Designing an antibody Fv against a DUF3194 domain-containing protein

How can an antibody grip a surface that is mostly polar, with few hydrophobic footholds? This site on a DUF3194 domain-containing protein from Ignisphaera aggregans combines a helix bearing Glu27, Asp28, Val31 and Asn35, a loop through Pro40 and Arg41, a strand carrying Asp44, and a second loop with Tyr69. Burying such groups strips away their water, so a binder must repay that cost with polar partners and close packing.

Target sequence: MKSGKTLNLDLNKIHVDDLAQLTHIIEDEIVKYLNEVLGPRLTDCNITIGAEIKGEELVISVDVEVKAYFTDNVSLEAMLDSALRRAFDVVERHLTRYRISSEHVADSSKSSNSNSR

Starting design: VH: DVQLQESGPSLVKPSQTLSLTCSVTGDSISRFQWSWIRKFPGNRLEYMGYVTMIGTAYYNPSLKSRISITRDTSKNQYYLDLNSVTTEDTATYYCANINPDYWGQGTLVTVSA VL: DIVLTQSPATLSVTPGNSVSLSCRASQSVGSYLHWYQQKSHESPRLLIKAASTRASGIPSRFSGSGSGTDFTLSINSVETEDFGMYFCQQILNRNVTFGGGTKLEIK

Nothing here has been tested at the bench: all structures and binding effects are computed predictions. Numbering runs sequentially along each chain. Binder residues are marked VH or VL, and unmarked residues belong to the target. Each variant is made from and compared with the reference, the best design so far.

1. Problem: VH S30A with VL I91L: keep or toss, binding-wise? Solution: Either; predicted binding is about the same, and the reference stays. VH position 30 has no steady contact with either side chain. VL Leu91 still packs on Pro40 but trades Arg41 for Phe70, while VH Asn99 loses its hydrogen bond to the Pro40 backbone.

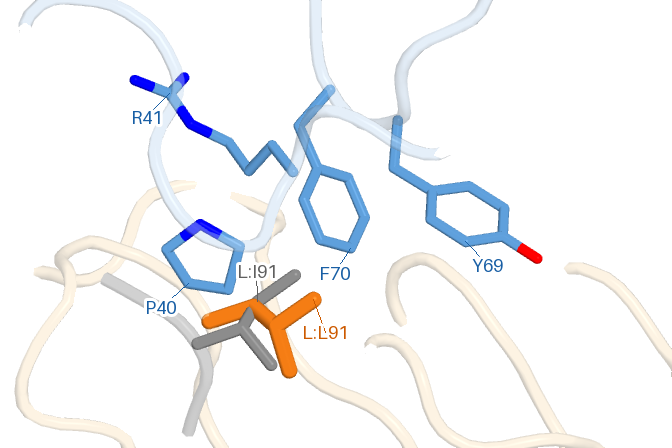
VL I91L near Pro40, Arg41, Tyr69 and Phe70, with the old side chain gray, the new one orange and target residues blue. Here and below, any dashes link polar atoms that lie close in one sampled model; the text counts only contacts that most of the models share.

2. Problem: Is predicted binding diminished in the VL Y32R variant? Solution: Yes, and it is discarded. VL Tyr32, in CDR-L1, packs against Arg41 and hydrogen-bonds to it and to Asp72. The variant cannot be placed reliably, but replacing a ring with a positive charge beside Arg41 plausibly exchanges packing for repulsion.

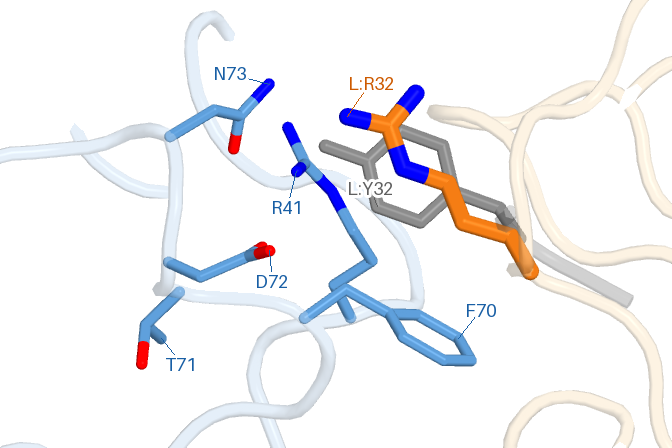
VL Y32R with Arg41, Phe70 and Asp72.

3. Problem: Is VH I54K with VL R94N expected to bind more strongly, more weakly or the same? Solution: More weakly in the prediction, so both are dropped. VH Ile54 lies against Glu27, Asp28 and Val31, while VL Arg94 grazes Asn35, Gly39 and Pro40. Lysine might seem suited to those acids, yet it sacrifices a branched hydrophobic surface. The variant's pose is uncertain, and neither substitution can be blamed alone.

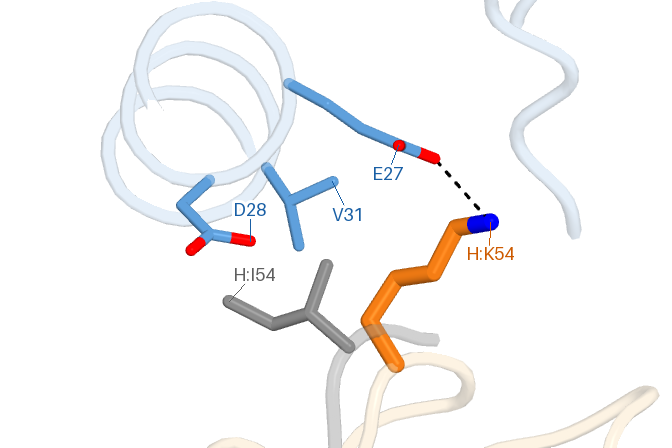
VH I54K with Glu27, Asp28 and Val31.

4. Problem: Could you say whether VL N93I is favourable for binding? Solution: It is predicted to be neutral and is not kept. Both side chains only brush Pro40, so the added hydrophobic surface probably has little to bury against. VL Ile91 gains packing on Tyr69 without evident benefit.

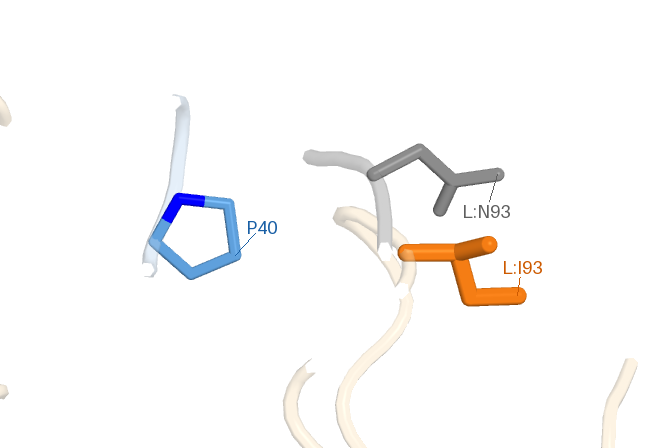
VL N93I with Pro40.

5. Problem: Does VH R31N with VL V96Y leave binding unchanged? Solution: No, predicted binding goes down, and the pair is rejected. The substitutions remove the VH Arg31 salt bridge to Asp44 and put a large ring where VL Val96 meets Pro40. Crowding is possible, but no dependable pose emerges, and this variant cannot separate the two effects.

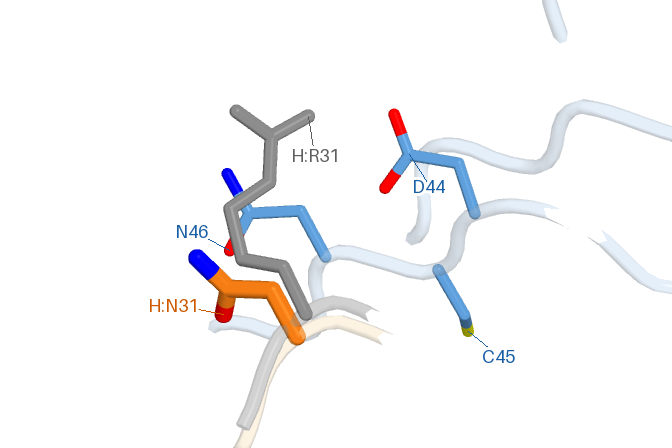
VH R31N, overlaid on the reference pose, with Asp44, Cys45 and Asn46.

6. Problem: Predict the direction in which VL S31D with VL K49R shifts affinity. Solution: Neither direction; affinity is likely unchanged, and the reference stands. VL Asp31 gives up the serine's hydrogen bond and packing with Thr71, while VL Arg49, in the framework, rests on Tyr69 as the lysine does. The VH Asn99 bond to Pro40 also disappears, suggesting that neither bond is essential.

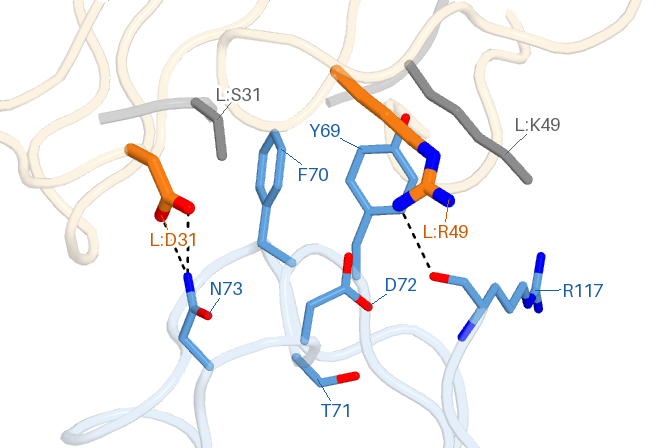
VL S31D and VL K49R with Tyr69, Thr71 and Asp72.

7. Problem: VL K49M with VL N93M: keep or toss? Solution: Either, since modelled binding is unaffected; the reference stays. VL Met49 preserves the packing on Tyr69, and VL Met93 remains at the fringe of Pro40. Lysine, arginine and methionine all serve at VL position 49, so length probably matters more than charge.

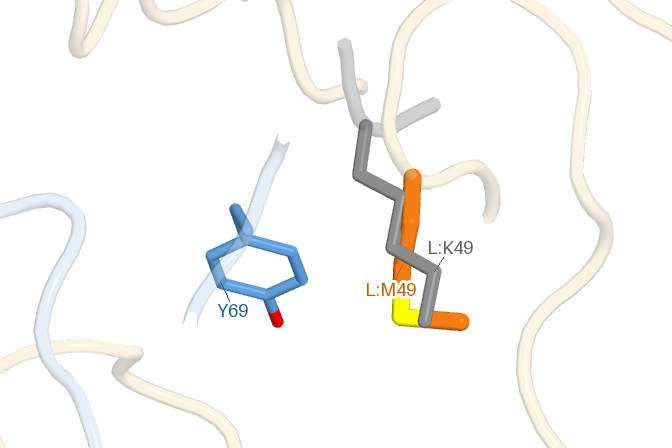
VL K49M with Tyr69.

8. Problem: Is binding diminished by VH Y58H with VH D101G? Solution: No, it is predicted to hold about level, and neither is adopted. VH His58 has only a glancing contact with Asn35, where tyrosine packs, and VH Gly101 loses the hydrogen bond to Tyr69. A new bond from VH Gln33 to the Gly39 backbone may compensate.

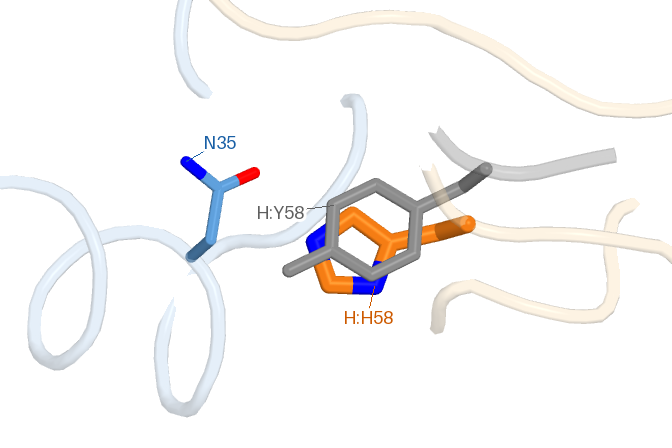
VH Y58H with Asn35.

9. Problem: Sort VH I98L as stronger binder, weaker binder or no change. Solution: No change is predicted, so the isoleucine stays. This CDR-H3 position loses its steady contact with Pro40, and VH Asn99 loses its backbone bond there. VH Tyr50 gains packing on Gly39 and Pro40, perhaps offsetting the losses.

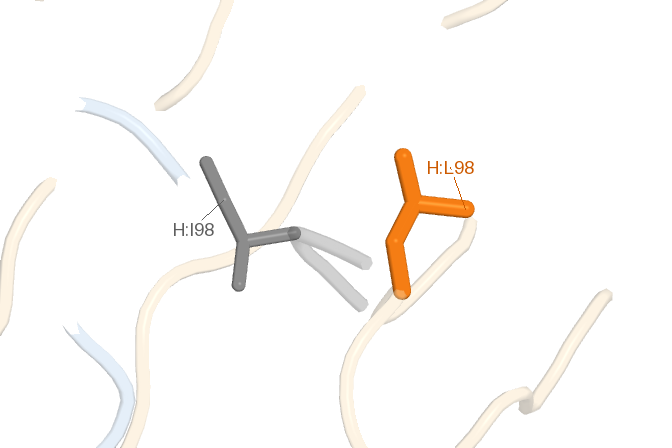
Close-up of VH I98L, with the old binder overlaid on the new pose.

10. Problem: Is VH I98V a favourable change? Solution: Yes, it is predicted to be favourable and becomes the reference. Valine retains the Pro40 packing. VH Gln33 gains a bond to the Gly39 backbone, VH Tyr50 packs on Pro40 and VL Ile91 on Tyr69, although VH Asn99 loses its Pro40 bond. Valine shares isoleucine's beta branch, which leucine lacks, and its smaller size may let the target loop settle better.

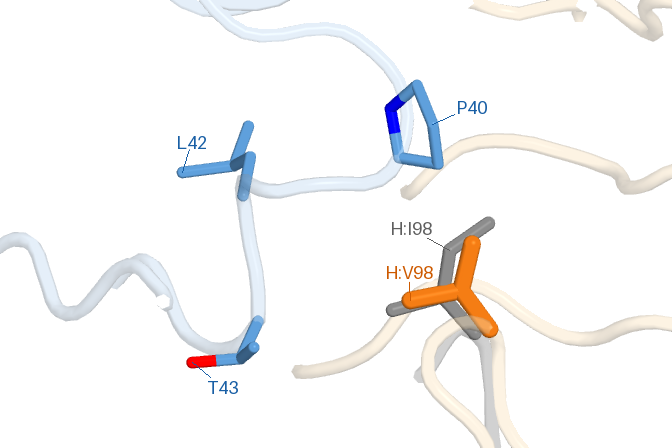
VH I98V with Pro40, Leu42 and Thr43.

11. Problem: Does VL R94K leave binding unchanged? Solution: Yes, essentially unchanged in the model, and it is not retained. In this reference VL Arg94 hydrogen-bonds to the Asn35 backbone, whereas lysine merely skims Asn35, Glu36 and Pro40. That bond apparently contributes little.

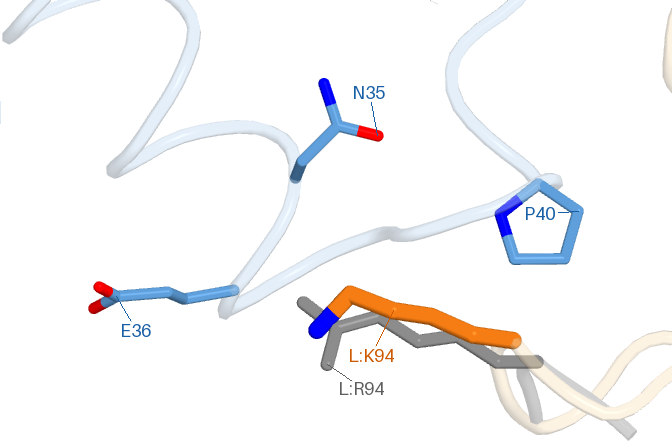
VL R94K with Asn35, Glu36 and Pro40.

12. Problem: In which direction does VH M53S shift affinity? Solution: Likely neither, and the methionine stays. VH Met53 spans Val31, Leu42, Asp44 and Cys45; serine scarcely reaches Val31 and Cys45, and VH Gln33 loses its Gly39 bond. New packing by VH Thr52 on Val31 and VH Tyr50 on Gly39 may fill in, though the contacts do not fully explain this tolerance.

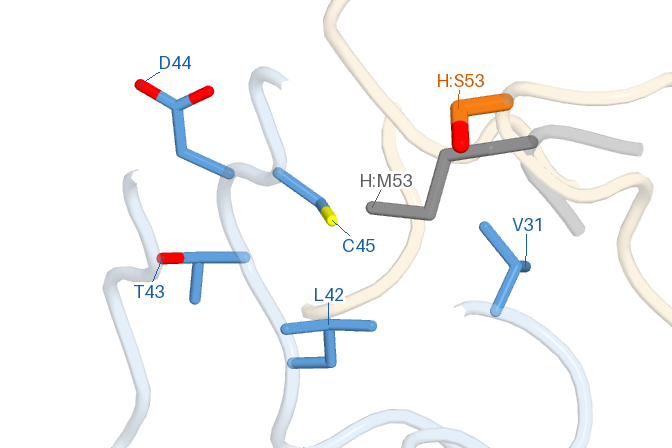
VH M53S with Val31, Leu42, Asp44 and Cys45.

13. Problem: VH R31I: keep or toss? Solution: Keep; predicted binding improves, making this the reference. This CDR-H1 position surrenders its Asp44 salt bridge, retains a backbone-to-backbone hydrogen bond with Cys45 and gains packing on Asn46. VH Asn99 also switches from packing on Thr43 to hydrogen-bonding with it. A compact side chain may suit this strand better than a long, flexible arginine.

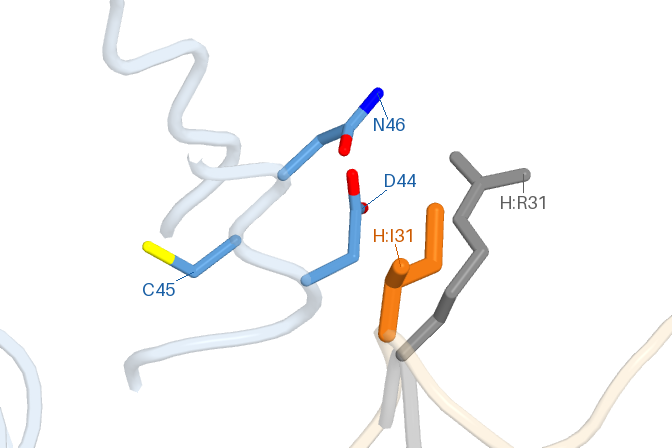
VH R31I with Asp44, Cys45 and Asn46.

14. Problem: Is binding diminished in the VH Y58L variant? Solution: Yes, the prediction is weaker, so the tyrosine stays. Leucine hardly reaches Asn35, and VH Asn99 loses its Thr43 bond. Histidine makes similarly little contact in variant 8 without a penalty, so the contacts alone are no explanation. A flat ring may help, though that variant also carries another substitution.

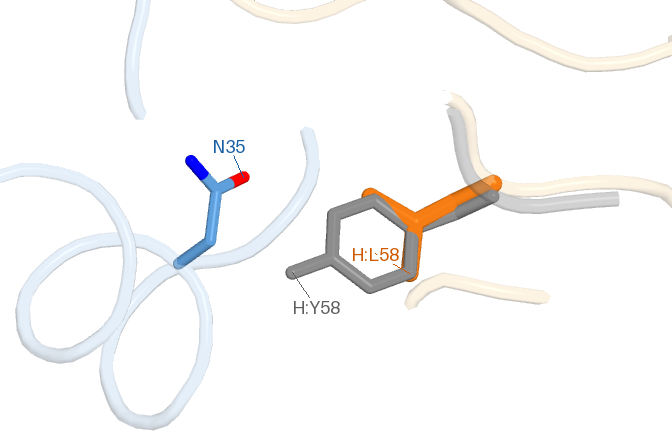
VH Y58L with Asn35.

15. Problem: Sort VH Q33L with VL Y32T as stronger, weaker or no change. Solution: A far weaker binder is predicted, and both are discarded. VH Gln33 packs on Leu42 and hydrogen-bonds to Asn35 and the Gly39 and Leu42 backbones, bonds that a leucine side chain cannot make. Threonine removes the VL Tyr32 ring that packs against and bonds to Arg41. The resulting pose is unreliable, and either loss or both could be responsible.

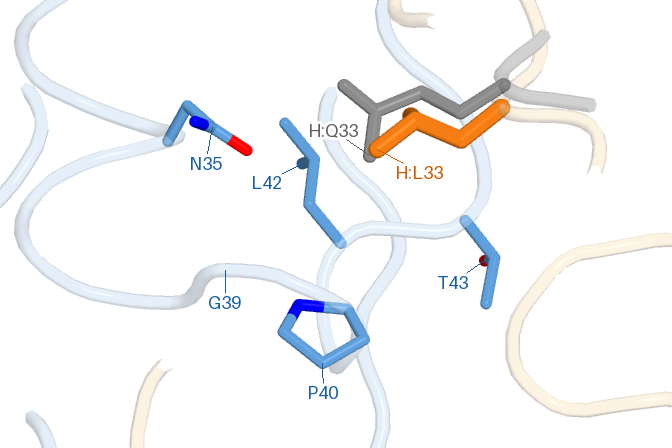
VH Q33L with Asn35, Gly39 and Leu42.

16. Problem: Could you say whether VH F32K favours binding? Solution: Yes, according to the prediction, and it becomes the reference. Phenylalanine only packs on Asp44; lysine packs there and adds a salt bridge, probably a better match for a carboxylate. Elsewhere, VL Ile91 gains Pro40 packing and the VL Leu92 backbone bonds to Arg41, while the VH Asn99 bond to Thr43 is lost.

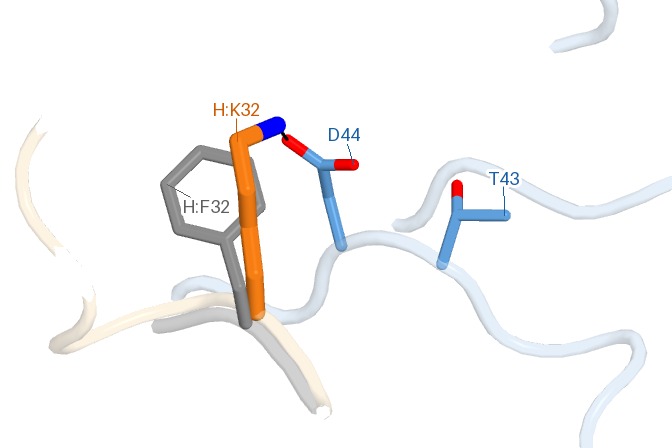
VH F32K with Thr43 and Asp44.

17. Problem: Does VH I31N leave binding unchanged? Solution: Yes, it is computed to be about the same, so the isoleucine stays. Asparagine preserves the Cys45 backbone bond and Asn46 packing, though the VL Leu92 bond to Arg41 disappears. Hydrophobicity therefore seems unnecessary here. This also casts suspicion on VL V96Y in variant 5, although the background differs.

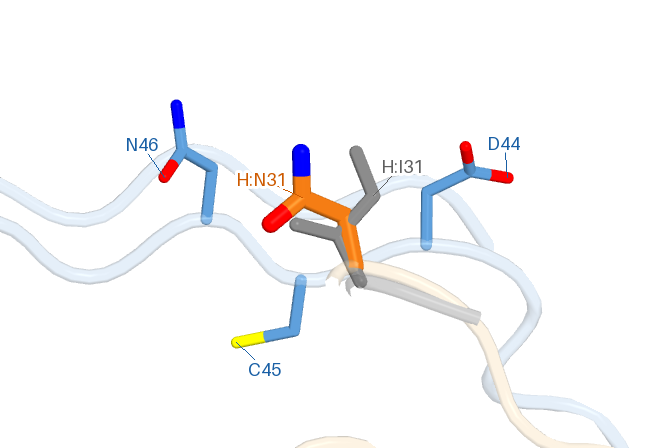
VH I31N with Asp44, Cys45 and Asn46.

18. Problem: Predict how VH I54V with VL I91L shifts affinity. Solution: Upward; affinity likely rises, and both are kept. VH Val54 still packs on Glu27, Asp28 and Val31, while VL Leu91 retains Pro40 and Arg41 but leaves Tyr69. The contacts offer no clear reason for the gain. Variant 1 includes VL I91L without benefit, but in another pairing and background, so neither substitution earns sole credit.

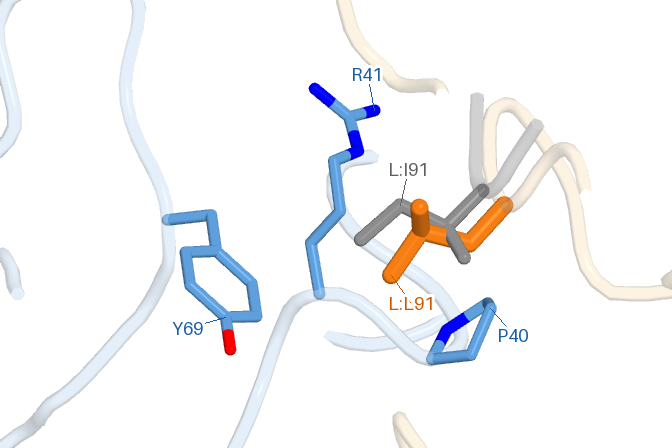
VL I91L with Pro40, Arg41 and Tyr69.

Variant 18 is the best design overall, carrying VH R31I, F32K, I54V and I98V and VL I91L. It is predicted to bind far better than the start, and its interface is modelled with confidence.

Final design: VH: DVQLQESGPSLVKPSQTLSLTCSVTGDSISIKQWSWIRKFPGNRLEYMGYVTMVGTAYYNPSLKSRISITRDTSKNQYYLDLNSVTTEDTATYYCANVNPDYWGQGTLVTVSA VL: DIVLTQSPATLSVTPGNSVSLSCRASQSVGSYLHWYQQKSHESPRLLIKAASTRASGIPSRFSGSGSGTDFTLSINSVETEDFGMYFCQQLLNRNVTFGGGTKLEIK

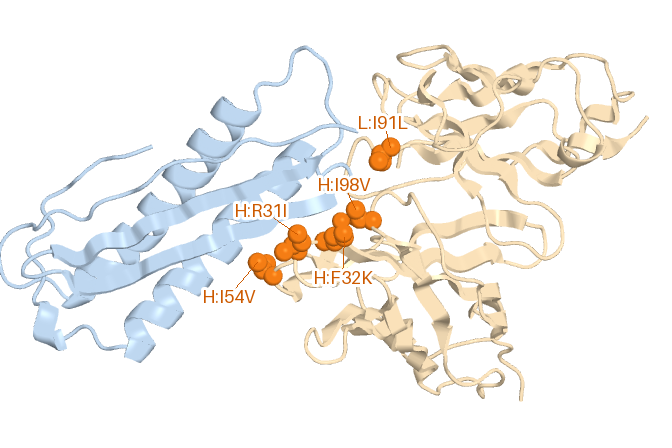
The final complex, with the target pale blue, the binder pale orange and side chains that differ from the start as orange spheres.

What does this target want? Along its strand, the predictions favor a compact residue at VH 31, whose backbone pairs with Cys45, and lysine at VH 32 to meet Asp44. Around Pro40 they favor modest aliphatic side chains: valine at VH 98 and VL 96, and leucine or isoleucine at VL 91. On the helix they favor a small branched hydrophobe at VH 54 and a ring at VH 58, with VH Tyr50 bonding to Asn35.

The predictions also favor preserving VH Gln33, whose amide links Asn35 and the loop backbone, and VL Tyr32 against Arg41. VH 53 and VL 49 and 93 appear more forgiving. Avoid arginine at VL 32 and leucine at VH 58. Lysine at VH 54, tyrosine at VL 96 and leucine at VH 33 are also suspect, although each appears only alongside another substitution.